# Fitting a nanobody to an archaeal acyl-CoA thioesterase

The starting design is a 116-residue nanobody that rests all three CDRs against a largely helical patch of an archaeal acyl-CoA thioesterase. Every structure and binding outcome here is computed, and none is measured at the bench.

Target: MQSHFMNEFVYKYRVAWVDTDALGVMHFSNYFRICERTEEEFMRAIGLSFDPSHKVSLPRVKAECTFKYPLRYNDEAIITMKLKEIGRKHMKYSFEIKNASNDIISASCEIVVVAINDQFKSIELPNELIYKIKSFFNEN

Starting design: QLQLVESGGGLVQAGGSMRLSCAASGTSNIIEMGWHRQAPGKQRELVAKILEEATSYDDSVKGRFTISRDNTKNTVYLQMNSLKVEDTAVYYCAATIDYDTKNKYWGQGTQVTVSS

Modelled complex:
């Protein structure tokens, strides 16, 4: 049986001058940064405390984007994050990045994170994190 | 033991507004609070829930209902605007206090009746 997740997290970001390249469009690398910012805002919203003494890190082990239409300076991007997978040791998020003014999809992205300890060994996700993630995304 | 006490229900005309309250007592370790409802002949369904600052809503109430929480009083509120006859139900407060067992605690419920 596959889990089905019904909810999504939405973040809005206005493309800054510093985000653009010489042609006035958002540099491809900055798409990954706004995906990460979206995840960061989500984690903040569910009360994930940042604490250097924590034994768990969530490095990105895979990140990909398919670029479909440029974002330009001062465009408002709507980033919709969904949970695609959550296992014992990993999570996969998908992101749809859309221009708010014209509803055109600019990019579709996926990011995979894994839980590791301070010795860089994979470990299980903490129960608190699993509960908060599944609760928000309405796993049934 | 954790106790949940709902208040604020009653009769309201369609298009009207109502605010439900649920006060929790007995522990300070409440992880998540929310509202469920059960209409006659239907199963209990999630309406809204809040965990820290993150809120989640059933599609049927998005844009009309707002859940909020006062952590200093362990109280959760449901502001219901633009009420419809189909919102008529018994509304139950729910709380979770343990990440591992996921046991939910329930209030006794409060009747909300929306007349046309």
């Amino acid at each position: 049986m596959q889990s089905h997740f019904m909810n999504e997290f939405v973040y809005k970001y206005r493309v800054a001058w510093v985000d653009t390249d010489a042609l006035g469009v958002m540099h491809f690398s900055n798409y990954f940064r706004i995906c990460e910012r979206t995840e960061e805002e989500f984690m903040r919203a569910i009360g994930l405390s940042f604490d250097p003494s924590h034994k768990v890190s969530l490095p990105r082990v895979k990140a990909e984007c398919t670029f479909k239409y440029p974002l330009r300076y001062n465009d408002e991007a709507i980033i919709t994050m969904k949970l695609k997978e959550i296992g014992r040791k990993h999570m996969k998020y998908s992101f749809e990045i859309k221009n708010a003014s014209n509803d055109i999809i600019s990019a579709s992205c996926e990011i995979v994170v894994v839980a590791i300890n301070d010795q860089f060994k994979s470990i299980e996700l903490p129960n608190e994190l699993i509960y908060k993630i599944k609760s928000f995304f309405n796993e049934n | 033991q954790l106790q949940l006490v709902e208040s604020g229900g009653g009769l309201v005309q369609a298009g009207g507004s109502m605010r439900l309250s649920c006060a929790a007592s007995g522990t300070s370790n409440i992880i998540e609070m929310g509202w469920h409802r059960q209409a006659p002949g239907k199963q209990r369904e999630l309406v809204a829930k809040i965990l820290e600052e993150a809120t989640s809503y059933d599609d049927s109430v998005k844009g009309r209902f707002t859940i909020s929480r006062d952590n200093t009083k362990n109280t959760v509120y449901l502001q219901m605007n633009s009420l419809k006859v189909e919102d008529t139900a018994v509304y139950y407060c729910a709380a979770t206090i343990d990440y591992d067992t996921k046991n939910k605690y329930w209030g006794q419920g409060t009747q909300v009746t929306v007349s046309s």

Numbering runs sequentially along each chain, with no antibody scheme. The binder's CDR1 and CDR3 gather around target Y131. CDR2 lies across target A45, I46 and F136, making backbone hydrogen bonds with A45. This design is the running best as we begin.

## 1. L51N + Y99M

Binder L51 sits against target I46, Y131 and K132, while binder Y99 hydrogen-bonds to target E128 and leans on Y131 and K132. Once both replacements are made, the binder is predicted to grip far more loosely than the running best. No reliable pose emerges. A polar amide at 51 and the lost phenol at 99 could each be responsible.

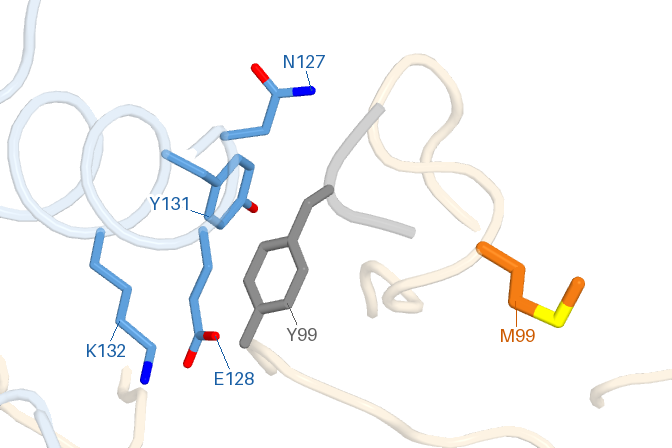
Y99M, laid onto the earlier pose, with the old side chain gray, the new one orange and target N127, E128, Y131 and K132 blue. Only one of the repeated predictions is pictured each time, with dashes for its possible hydrogen bonds; some don't hold up in repeat predictions, and the text doesn't count them.

## 2. L51I + T96S

Consider two conservative replacements, at binder L51, which touches target I46, Y131 and K132, and binder T96, which touches and hydrogen-bonds to Y131. Predicted affinity falls far below that of the running best. The candidate cannot be placed with confidence. Since both positions keep their chemical character, I suspect that shape matters at one or both.

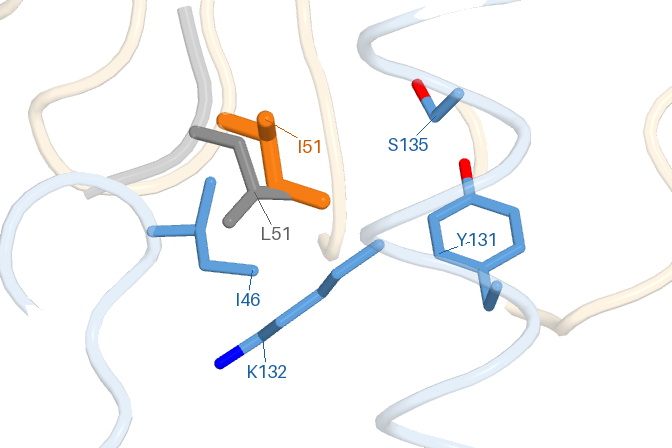
L51I beside target I46, Y131, K132 and S135.

## 3. E52D + T96W

Binder E52 lies against target I46 and G47, and binder T96 against target Y131. The computed effect of shortening the first and enlarging the second is strongly detrimental. There is no dependable pose to inspect, though an indole may simply not fit where threonine does.

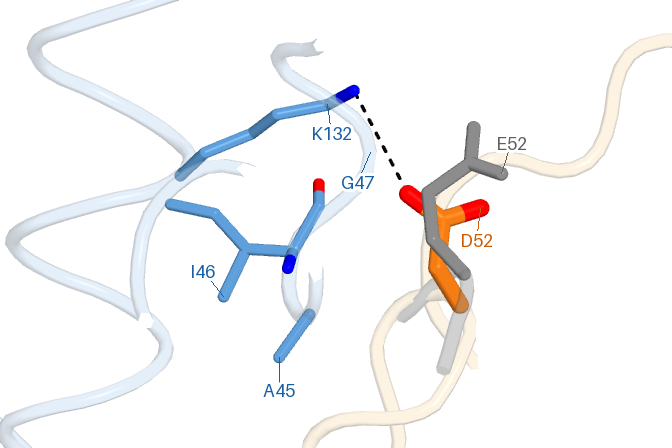
E52D near target A45, I46, G47 and K132.

## 4. E53K + D58M

Binder E53 rests on target A45 and pairs with its backbone, while binder D58 has no steady partner. E53K + D58M is predicted to improve binding, and the candidate becomes the running best. K53 keeps the same contacts and M58 makes no lasting one, so contacts do not explain the gain. Removing two negative charges might help.

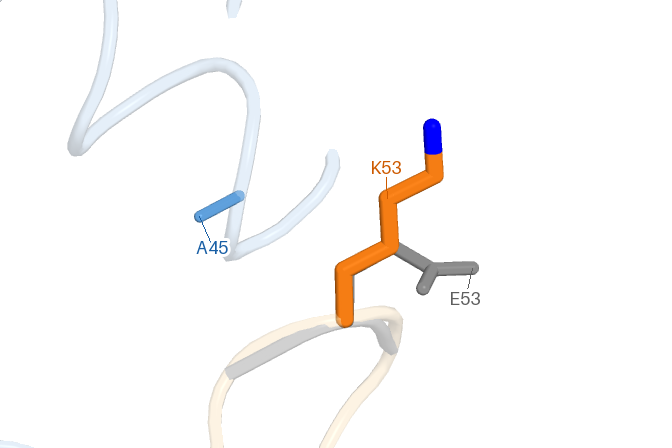
E53K next to target A45.

## 5. T96I + Y99W

Binder T96 and Y99 both touch target Y131, and hydrogen-bond to target Y131 and E128 respectively. In this mutant, modelled binding is greatly diminished. The pose is uncertain, but both replacements remove a hydroxyl and add bulk, which this corner may not accommodate.

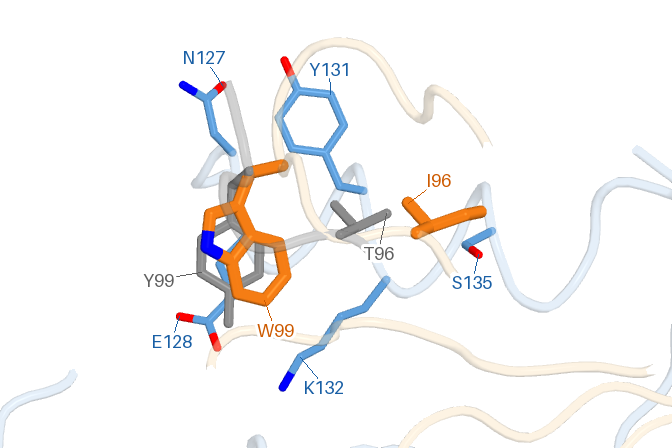
T96I and Y99W with target N127, E128, Y131, K132 and S135.

## 6. S56M + T96R

Binder S56 only grazes target N7, whereas binder T96 is hydrogen-bonded to target Y131. With both replaced, the binder is expected to hold far more loosely than the running best. Again no convincing pose appears. Serine, tryptophan, isoleucine and arginine at 96 have now all accompanied large losses, suggesting that threonine suits this spot, although it never changes alone.

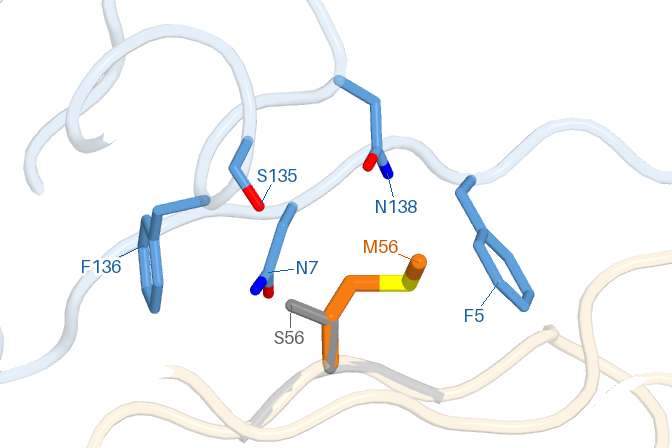
S56M, laid onto the earlier pose, near target F5, N7, F136 and N138.

## 7. S56N + Y99W

Take binder S56 again, just within reach of target N7, together with binder Y99, which lies on target E128, Y131 and K132. Relative to the running best, predicted affinity is lowered.

N56 meets target F5 and F136 and hydrogen-bonds to the backbones of M6 and F136, and binder K62 reaches target M6. W99 keeps its packing but loses the bond to E128. Target Y131 also loses its hydrogen bonds with binder E32 and T96 and its contact with L51. Those losses seem to outweigh the additions.

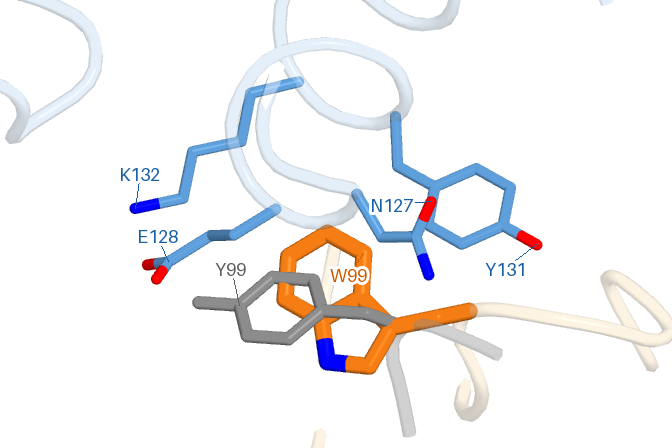
Y99W against target N127, E128, Y131 and K132.

## 8. I31L + E32L

In CDR1, I31 touches target Y131, and E32 hydrogen-bonds to target Y131 and S135. The predicted effect of putting leucine at both is strongly favorable, and this becomes the running best, with E53K + D58M retained.

L31 contacts target Y131 and K132, L32 just brushes S135, and the pose shifts. Binder K49 gains hydrogen bonds to target N7 and the F136 backbone, and binder L51 trades target Y131 for F136. Binder E52 leaves target G47, and A54 gives up its backbone bond to target A45. Removing the glutamate's polar tether may let the nanobody settle toward F136, but the two replacements cannot be separated.

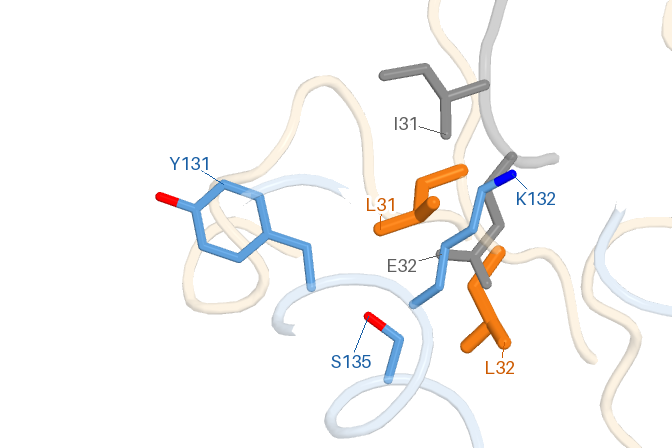
I31L and E32L beside target Y131, K132 and S135.

## 9. K49F + K53T

Binder K49 now lies along target F5 and F136, hydrogen-bonding to N7 and the backbones of F136 and E139. Binder K53 holds target A45. K49F + K53T is expected to impair binding severely. The pose moves, with F49 against target A45 and F136, T53 bonded to the target K12 backbone, and binder L51 parted from target K132. A phenyl ring cannot supply lysine's hydrogen bonds, which probably contributes.

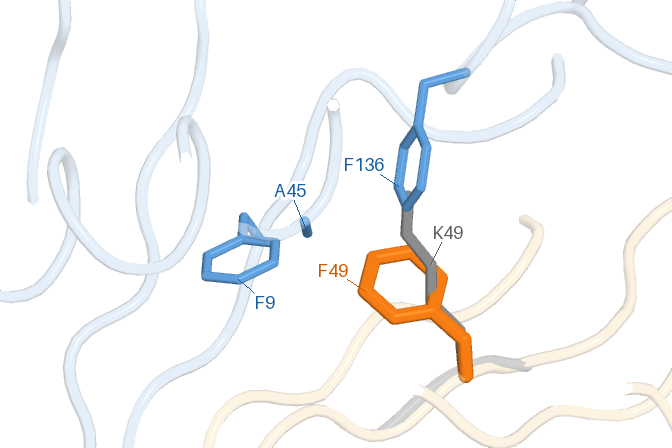
K49F with target F9, A45 and F136, the old binder laid onto the new pose.

## 10. E52D + Y99D

Binder E52 touches target I46 and forms a salt bridge with K132, and binder Y99 rests on target E128 and Y131. In this mutant, predicted binding is roughly preserved, and the running best stays as it is. D52 keeps I46 without the salt bridge, while D99 has no persistent contact. Apparently neither the bridge nor the ring is essential in this pose.

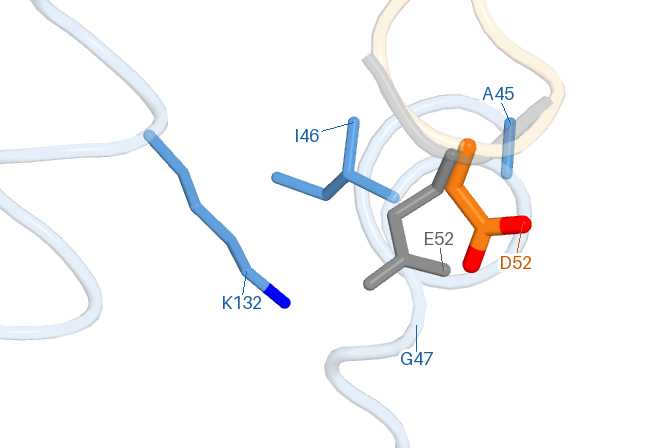
E52D alongside target A45, I46, G47 and K132.

## 11. L32Y + L51E

Binder L32 skims target S135, and binder L51 nestles among target I46, K132 and F136. After these replacements, the modelled grip is far looser than that of the running best. No trustworthy pose remains. Burying a carboxylate beside I46 and F136 should be costly, and tyrosine at 32 may add crowding.

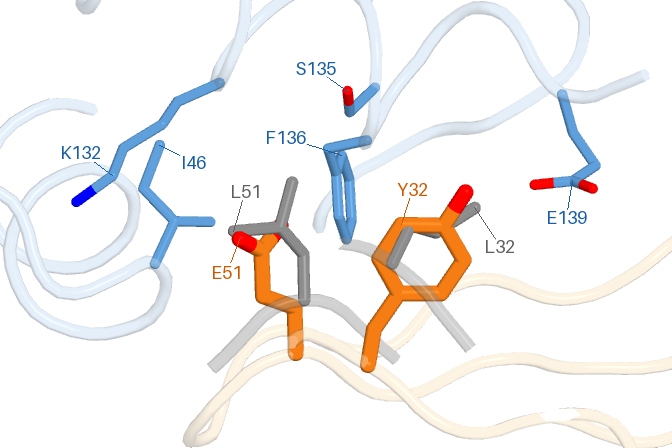
L32Y and L51E with target I46, K132, S135, F136 and E139.

## 12. A54I + Y57R + D100K

Consider replacing binder A54, which touches target F42 and F136, binder Y57, which pairs backbones with target M6, and binder D100, which has no steady contact. Computed affinity is sharply lowered.

I54 reaches target F9, F42, A45, I46 and F136, while R57 bonds to target S3 and the H4 backbone and touches F5. Elsewhere, binder K53, S56 and K62 respectively lose their packing on target A45, packing on F136 and salt bridge with E8. The larger residue at 54 may wedge the surfaces apart, though the other replacements could also be to blame.

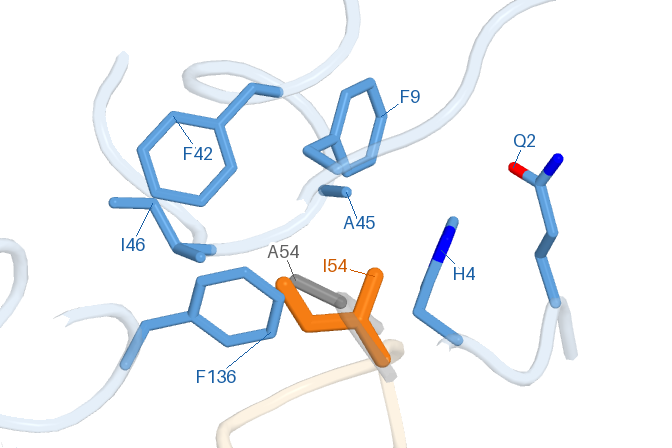
A54I among target F9, F42, A45, I46 and F136.

## 13. Y57M + M58Y

This candidate swaps binder Y57, backbone-bonded to target M6, with binder M58, which by now touches target F5. The predicted effect on binding is detrimental. Y58 still meets F5, but M57 hardly reaches M6. The missing backbone hydrogen bond is a plausible cause.

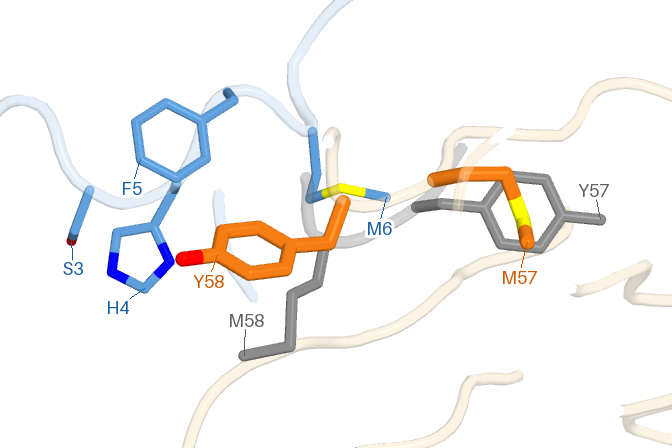
Y57M and M58Y along target S3, H4, F5 and M6.

## 14. L32P + K53I

Binder L32 lightly touches target S135, and binder K53 packs and pairs with target A45. L32P + K53I is predicted to impair binding greatly. I53 keeps its hold on A45, and P32 contacts target Y131 and S135. Binder E52 regains target G47, and binder A54 returns to target A45 while leaving F42. This resembles the starting arrangement, so proline may reshape CDR1 and partly undo the shift, although its effect is not isolated.

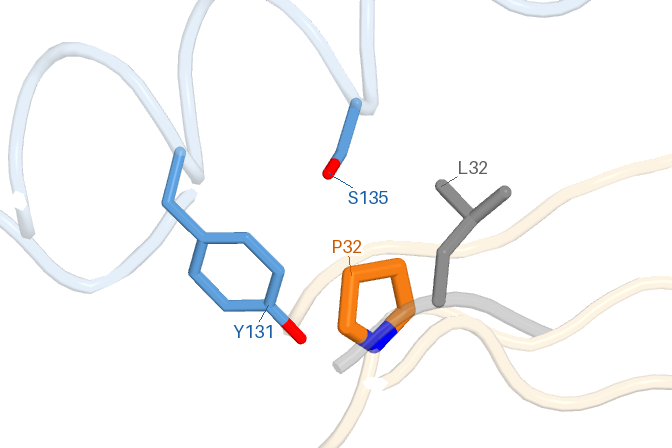
L32P beside target Y131 and S135.

## 15. E52D + S56A + K102A

Binder E52 touches target I46 and bridges to K132, binder S56 lies against target F5 and F136, and binder K102 now has no stable partner. In this mutant, predicted binding is enhanced, giving a new running best.

D52 touches target A45 and I46, A56 keeps both phenylalanines, and A102 stays free. Alanine may suit those aromatic neighbors better than a hydroxyl does. E52D was also part of the neutral candidate 10, which hints at 56 or 102 as the source without settling it.

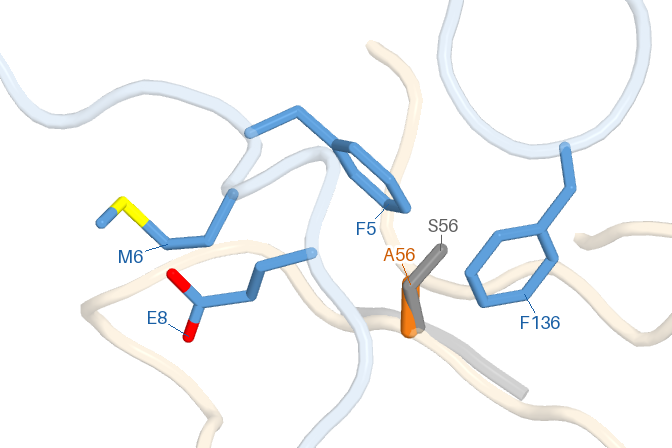
S56A with target F5, M6, E8 and F136.

## 16. L31W + L51I

Binder L31 rests on target K132 and S135, and binder L51 on target I46, K132 and F136. Once both are replaced, the binder is predicted to grip more loosely than the running best.

W31 spreads over target I46, L48 and K132 and hydrogen-bonds to S135, while I51 exchanges K132 for S135. Binder K49 gains a bond to the S135 backbone, and binder A54 moves from target F42 to A45. As in candidate 14, losing F42 may signal a poorer seating of CDR2.

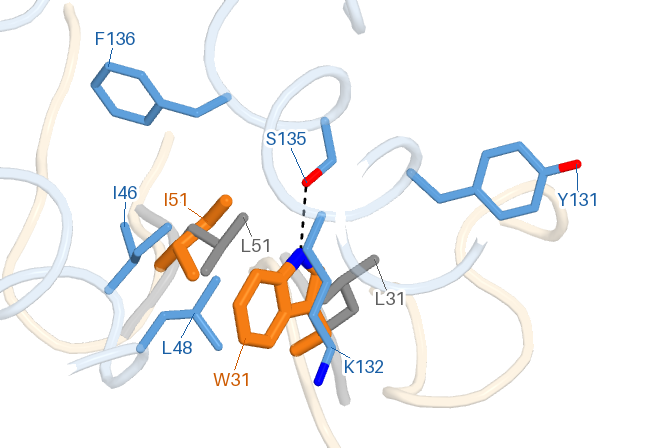
L31W and L51I near target I46, L48, K132, S135 and F136.

## What this target wants

The overall best is candidate 15, carrying I31L + E32L + E52D + E53K + S56A + D58M + K102A. It has a confidently modelled interface and is predicted to bind far better than the start.

Final design: QLQLVESGGGLVQAGGSMRLSCAASGTSNILLMGWHRQAPGKQRELVAKILDKATAYMDSVKGRFTISRDNTKNTVYLQMNSLKVEDTAVYYCAATIDYDTANKYWGQGTQVTVSS

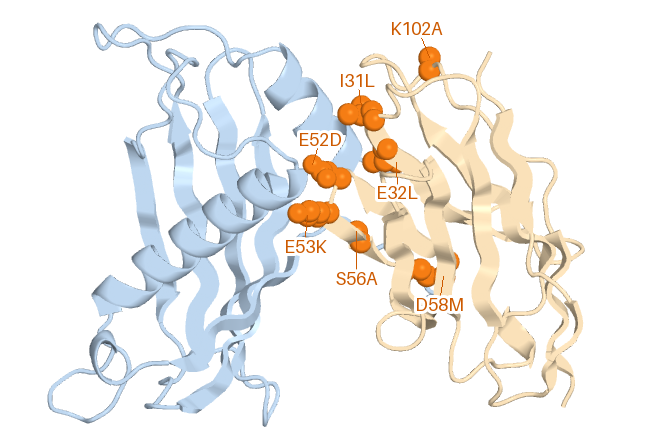
The final complex, with the target pale blue, the binder pale orange and side chains that differ from the start as orange spheres.

The predictions favor a CDR2 seated on the hydrophobic patch formed by target F5, F9, F42, I46 and F136. Since replacements always came in groups, the preferences at single positions are inferences. On the binder, they point to leucine at 51, small nonpolar side chains at 54 and 56, and lysine at 49, which lies along aromatic rings while hydrogen-bonding to target N7 and nearby backbone. Leucines at 31 and 32 cover the target helix around K132 and S135, and threonine is the safest choice at 96.

The favored design also pairs backbones, joining binder K53, Y57 and D59 to target A45, M6 and H4 respectively. Binder L46 and M58 cover target F5, and binder K62 forms a salt bridge with target E8. Either acid appears acceptable at binder position 52, and 99 and 102 seem tolerant in the shifted pose.

The predictions disfavor candidates with polar or beta-branched residues at binder position 51, an aromatic ring at 49, extra bulk at 31 or 54, proline or tyrosine at 32, or a broken backbone pairing with target M6. Added contacts are a poor guide here, as several candidates gain them locally while disturbing the fit around them.